The starting design was a 78-residue minibinder modelled against an acetyltransferase from Enterobacteriaceae. All structures and binding effects described here were inferred by computation, and none was observed experimentally.

Target sequence: MRHPGSHRRYYRDDVQLGPQVNIYTVSHPINPGHRSTGIEYVQPVTIGDRVWIGGKSVVLPGVKIGNDVVIAAGSVVTRDIPDRVIAGGVPARVLKHIQ

Starting binder sequence: MTRQLFFRGGYLHVILRSPDRPDDPAVFVAPASEFDALGASSISLRSRPDPDDPDILVLEVIDANGNRRTVRLRRQPR

Co-folded model of the target and the binder:
């Protein structure tokens, strides 16, 4: 049955990443002595509902992106992004609030 | 609902957490080798349960060439 895209999707709260979006979830200690141990930190990226991340963007470890967010293409997201915004740039900053 | 993503131990983990039941997250995993051509850079997070198997989450991904592909993640026991 062909129903896609009418008014229903299985999860209406999709997250879409454009091409070549890099999401990093591993980091290393900044302290040089700790780096010599080979220790890596896993810092999950959290993404809410109805998020679109434009192509060639980078999301750093541990970032939390809220709901109803657009990240402009080519952005570097280094900090958490609040709900209902358009953000972008290097580093990404809130550009506009979405009503 | 939130989606937590991370690679650990050779697997991608996707944790789905409903705000109505925060203590009952659904954890799905797949070997990272299924993403070798994709890396972390080309993941579309359109997902749905497999209609024939509730322990499978089907993840749609866009590879480096722009081609649409799917990865099947298996639910971990609680």
């Amino acid at each position: 049955m062909r129903h896609p895209g009418s008014h229903r999707r299985y999860y209406r709260d999709d997250v879409q990443l454009g091409p070549q979006v890099n999401i990093y979830t591993v980091s290393h200690p900044i302290n040089p002595g700790h780096r010599s141990t080979g220790i890596e930190y896993v810092q999950p990226v959290t993404i809410g509902d109805r998020v679109w991340i434009g192509g060639k963007s980078v999301v750093l470890p541990g970032v939390k992106i809220g709901n109803d967010v657009v990240i402009a293409a080519g952005s570097v997201v280094t900090r958490d992004i609040p709900d209902r915004v358009i953000a972008g740039g290097v580093p990404a900053r809130v550009l506009k609030h979405i009503q | 609902m939130t989606r937590q993503l991370f690679f650990r131990g050779g697997y991608l983990h996707v944790i789905l957490r409903s705000p109505d039941r925060p203590d009952d997250p659904a954890v799905f995993v797949a070997p990272a080798s299924e993403f070798d051509a994709l890396g972390a850079s080309s993941i579309s997070l359109r997902s749905r349960p497999d209609p024939d198997d509730p322990d499978i989450l089907v993840l749609e991904v866009i590879d480096a060439n722009g081609n649409r592909r799917t990865v099947r993640l298996r639910r971990q026991p609680r």

The binder engaged the target mainly through two strands. In its first strand, R3 and L5 formed backbone hydrogen bonds with target I47 and V45, and F6 rested against target T25, V42 and P44. In its fourth strand, L45 paired with target V15, while R48 and P49 lay against target Y10. This design was the initial baseline, and each variant was built from and compared with the best design up to that point.

The first variant combined Q4M, F6V, S47N and R48Y. Predicted affinity decreased, and no reliable binding pose emerged. In the baseline, Q4 had touched target T46, R48 had touched target Y10, and S47 had made little contact. Valine may have been too small to cover the patch under F6, although the four substitutions could not be separated.

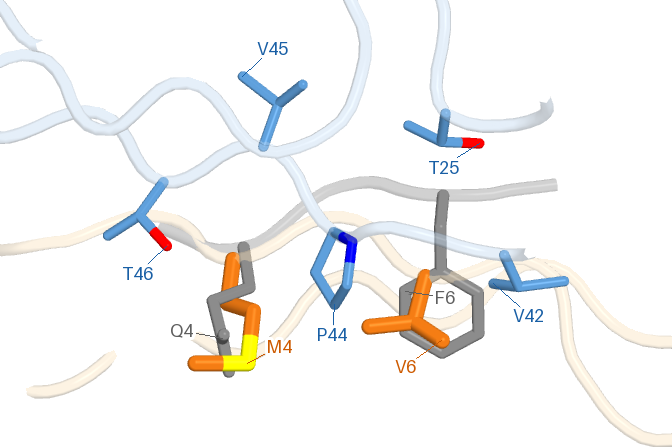
F6V and Q4M near target T25, V42, P44 and T46, with old side chains in gray, new ones in orange and target residues in blue. Each close-up shows one of several predicted models, with close polar atoms joined by dashes; only those that persist from model to model count as bonds in the text.

R3L decreased predicted affinity and left the complex without a dependable model. R3, in the first strand, had formed a salt bridge with target D49, hydrogen-bonded to the backbone of target D13 and G48, and lain against target V15. Leucine could offer hydrophobic contact but neither charge nor side-chain hydrogen bonds, which probably explained the loss.

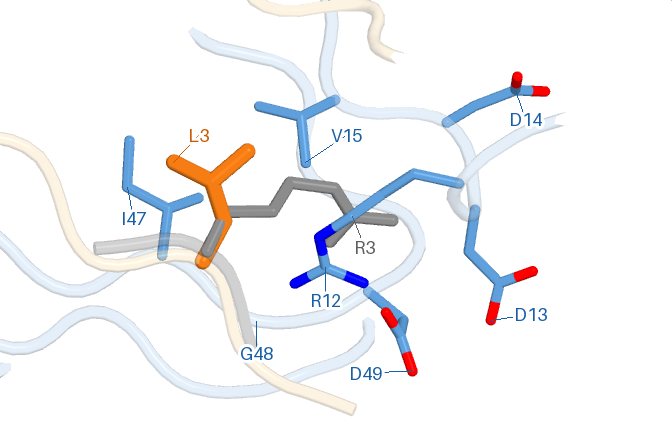
R3L beside target D13, V15, G48 and D49.

With R46Y, in the fourth strand, predicted affinity decreased and the placement of the binder became uncertain. R46 had only grazed target D14, V15 and Q16, so direct contacts did not explain the result. Its positive charge may have been useful near the acidic D14.

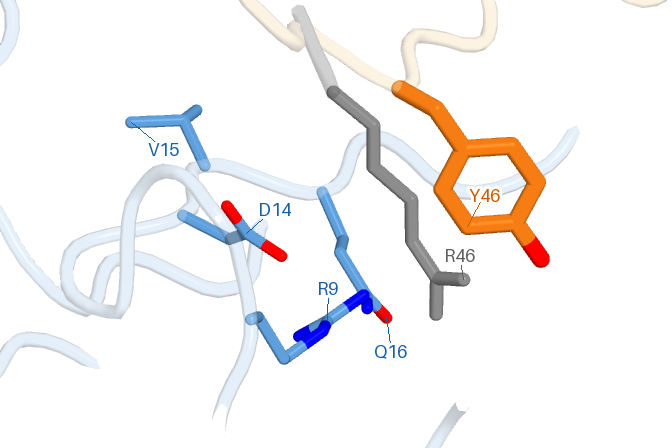
R46Y, superimposed on the baseline pose, near target D14, V15 and Q16.

R8E, S41D, I43V and R46Q together decreased predicted affinity, giving no trustworthy pose. R8 had contacted target V42 and S41 target Q20, whereas I43 and R46 were peripheral. The set removed two positive charges and added two negative ones, a plausible liability at a site containing several aspartates.

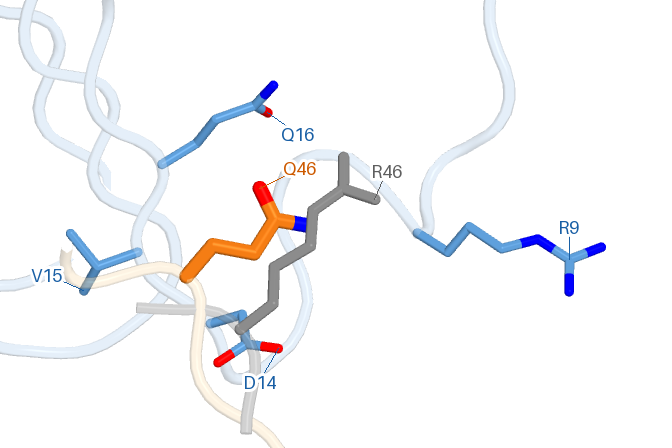
R46Q near target D14, V15 and Q16.

The next variant carried R3M, F6S, R8Q and L45F. Predicted affinity decreased, and the binder could not be placed reliably. Methionine lacked the charge that R3 had presented to target D49, and serine lacked the ring that F6 had laid on target P44. The contacts of R8 with target V42 and of L45 with target V15 may also have suffered.

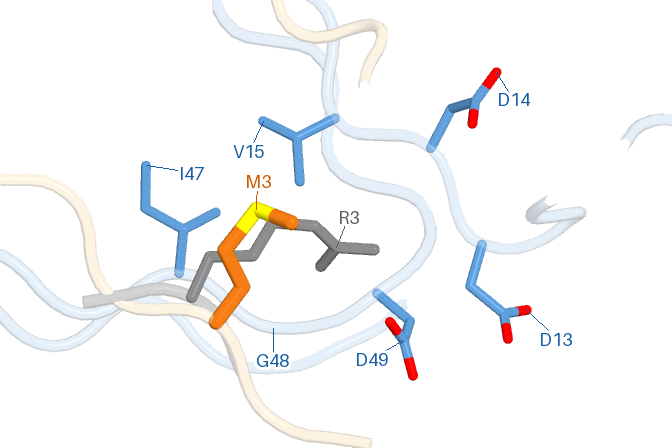
R3M, overlaid on the baseline pose, beside target D13, V15, G48 and D49.

For R3N, predicted affinity decreased, again without a well-defined complex. Asparagine can donate hydrogen bonds, but it is neutral and much shorter than arginine. Polarity alone thus appeared insufficient to reach the backbone of target D13 and G48 while also engaging target D49.

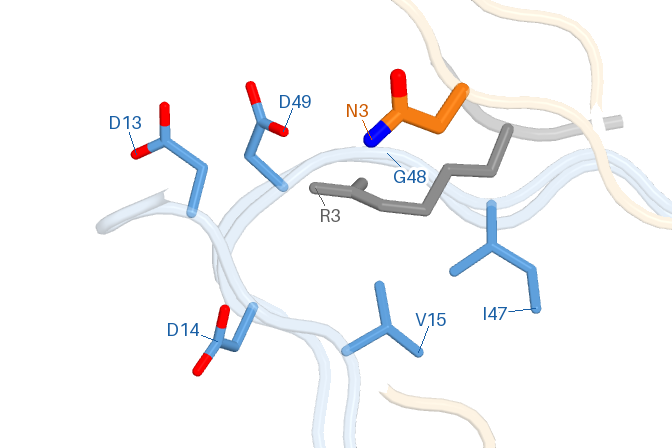
R3N beside target D13, G48 and D49.

Combining R3M, A40E, S41A and S47L decreased predicted affinity and yielded no credible pose. A40, in the helix, had lacked a stable target contact, S41 had touched target Q20, and S47 had only brushed target Y10 and Y11. Given the single substitutions at position 3, removal of that arginine was a likely contributor.

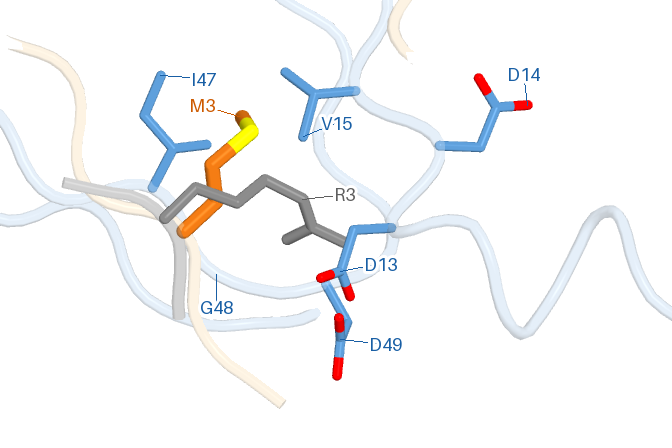
R3M near target D13, V15 and D49.

R46D decreased predicted affinity, and the binding mode was unresolved. The substitution reversed the charge at a position close to target D14, where repulsion would be expected. Since neutral tyrosine had also been unfavorable, loss of the arginine itself may have mattered as much as the added acid.

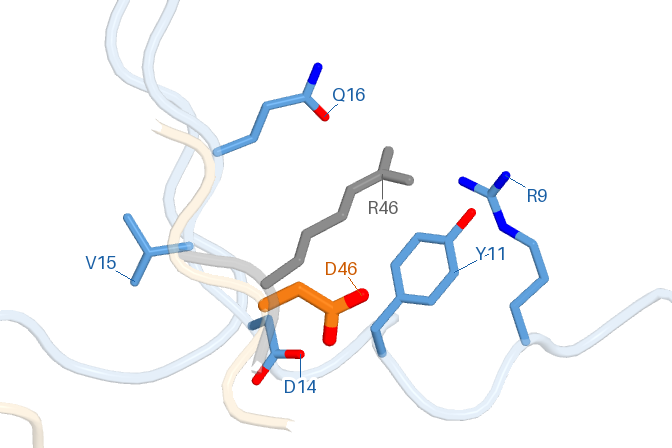
R46D near target D14, V15 and Q16.

S42G left predicted affinity essentially unchanged. This loop residue had lightly touched target P19, Q20 and V21, and glycine made similarly faint contact with target L17 through Q20. The pose shifted and binder I43 gained a backbone hydrogen bond with target L17, but this brought no net benefit, and the substitution was not retained.

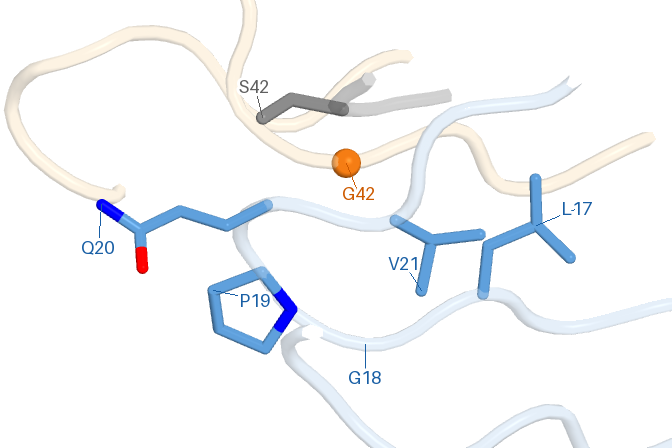
S42G beside the target segment from L17 to V21.

Predicted affinity decreased with R3F, for which no convincing pose was obtained. An aromatic ring could in principle cover target V15, but could not replace the salt bridge to target D49 or the neighboring hydrogen bonds. Hydrophobic, short polar and aromatic replacements together suggested that this position required both length and positive charge.

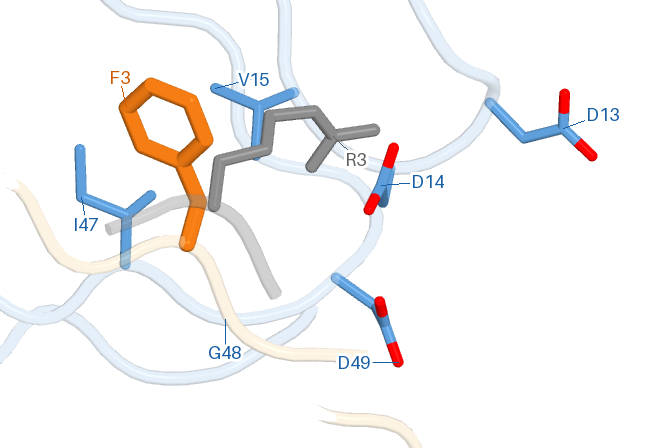
R3F beside target D13, V15, G48 and D49.

A variant containing L5P, F7P, S42G and S47Y showed decreased predicted affinity and no settled placement. L5 and F7 had hydrogen-bonded through their backbones to target V45 and T25, respectively. Proline has no amide hydrogen and distorts strands, so the two prolines were likelier causes than the changes at the weakly contacting positions 42 and 47.

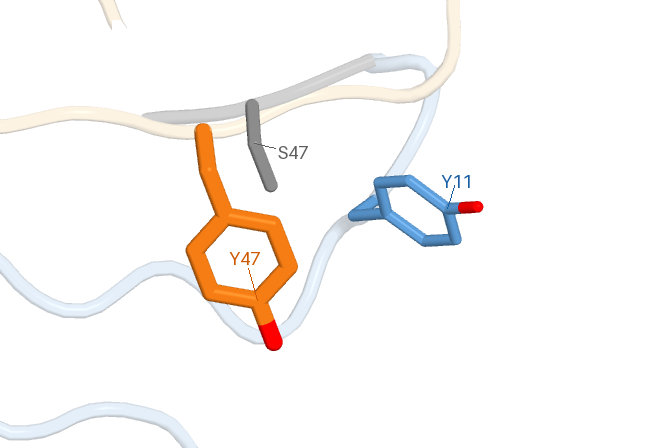
S47Y, superimposed on the baseline pose, near target Y11.

F6Y, G39V, I43A and S47I together increased predicted affinity substantially. Y6 kept the contacts of phenylalanine with target T25, V42 and P44. In the helix, where G39 had made no stable contact, V39 formed a backbone hydrogen bond with target Q20. A43, like the isoleucine before it, barely reached the target.

The pose also shifted, and the fourth strand changed register by two residues. I47 now paired with and packed against target V15, while binder L45 moved from V15 to pair with target L17. Isoleucine favors strands and suits a valine neighbor, so it may have stabilized this arrangement, but no substitution was tested in isolation. All four were carried into the new baseline.

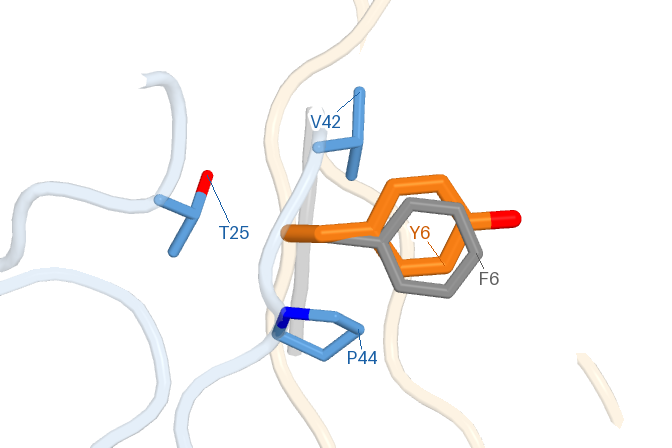
F6Y against target T25, V42 and P44.

With Y6H, R46K, R48N and D52S, predicted affinity decreased sharply. H6 and K46 touched the same target residues as their predecessors, and position 52 remained without a stable contact. R48, however, had formed a salt bridge with target D14 in the shifted pose. N48 lost it, instead resting on D14 and hydrogen-bonding to the backbone of target V15. Binder Q4 also moved from target T46 to P44, and binder L45 lost its packing on target L17. The missing salt bridge was one plausible cause among several.

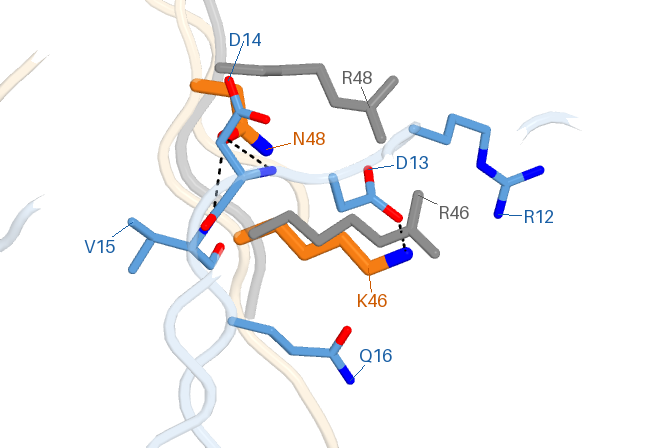
R46K and R48N near target D14, V15 and Q16.

The combination of L5F, F7Y, L45F and R48K produced a large decrease in predicted affinity, with no reliable pose. L5 and L45 had packed on target I47 and L17 while pairing with the target's strands, and bulkier rings may have crowded these positions. F7 had bonded to target T25 through its backbone, and lysine might not have reproduced the salt bridge from R48 to target D14.

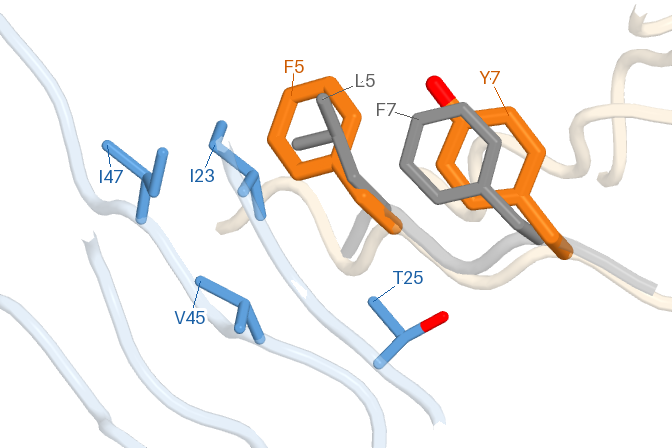
L5F and F7Y near target I23, T25, V45 and I47.

F7Y alone increased predicted affinity markedly and was adopted into the baseline. Y7 preserved the backbone hydrogen bond to target T25, and binder R46 gained a hydrogen bond to target Q16. No contact was identified for the added hydroxyl, so the size of the gain was not readily explained. The preceding decrease therefore probably arose from the substitutions that had accompanied F7Y.

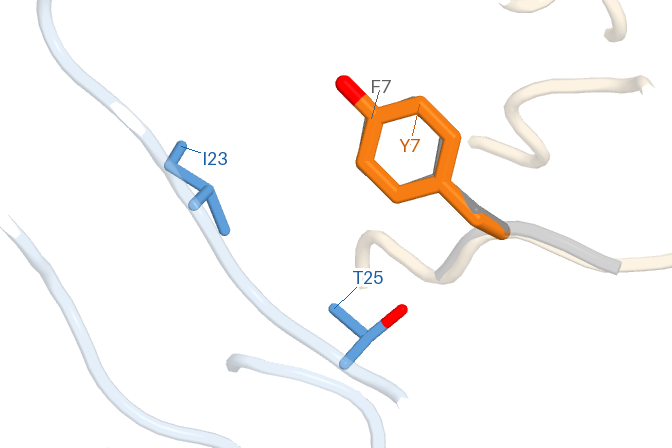
F7Y beside target I23 and T25.

R3I, L5F, V39G and L45I together decreased predicted affinity greatly and left no dependable complex. Isoleucine could not supply the polar interactions of R3, and glycine removed the side chain that V39 had placed against target Q20 and V21. The other two substitutions altered residues paired with target V45 and L17. Their individual contributions remained unresolved.

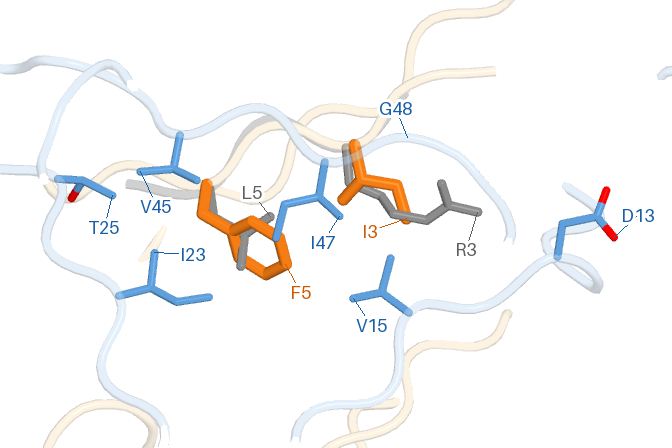
R3I and L5F near target D13, V15, V45 and I47.

The best design overall carried F6Y, F7Y, G39V, I43A and S47I. Its predicted affinity was far higher than that of the starting design, and its interface was modelled with confidence.

Final binder sequence: MTRQLYYRGGYLHVILRSPDRPDDPAVFVAPASEFDALVASSASLRIRPDPDDPDILVLEVIDANGNRRTVRLRRQPR

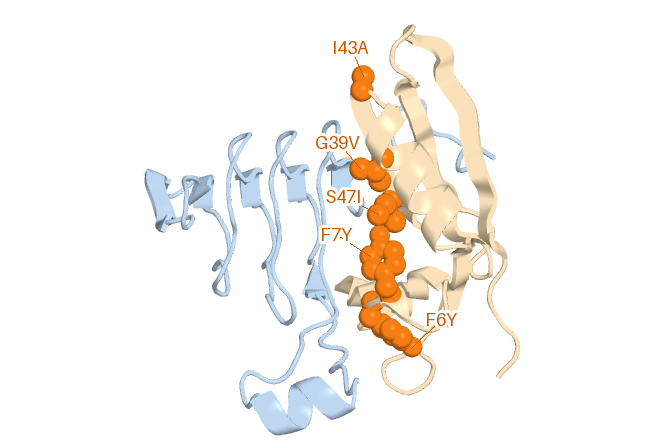
The final complex, with the target in pale blue, the binder in pale orange and side chains that differ from the starting design as orange spheres.

Taken together, the predictions favored a binder that paired with two target strands, through binder positions 3 and 5 at target I47 and V45, and through positions 45 and 47 at target L17 and V15. Arginine at position 3, facing target D49, was preferred to every replacement tried. Arginines were also favored at positions 46 and 48 near target D14, with R46 forming that salt bridge in the final model.

The preferred design had tyrosine at position 6 over target T25, V42 and P44, and tyrosine at position 7, the only gain traced to a single substitution. Aliphatic residues suited positions 5, 39, 45 and 47, although this evidence came from combined changes. The predictions argued against removing positive charge or adding acids near the target's aspartates and, less directly, against prolines in the first strand or phenylalanine at positions 5 and 45.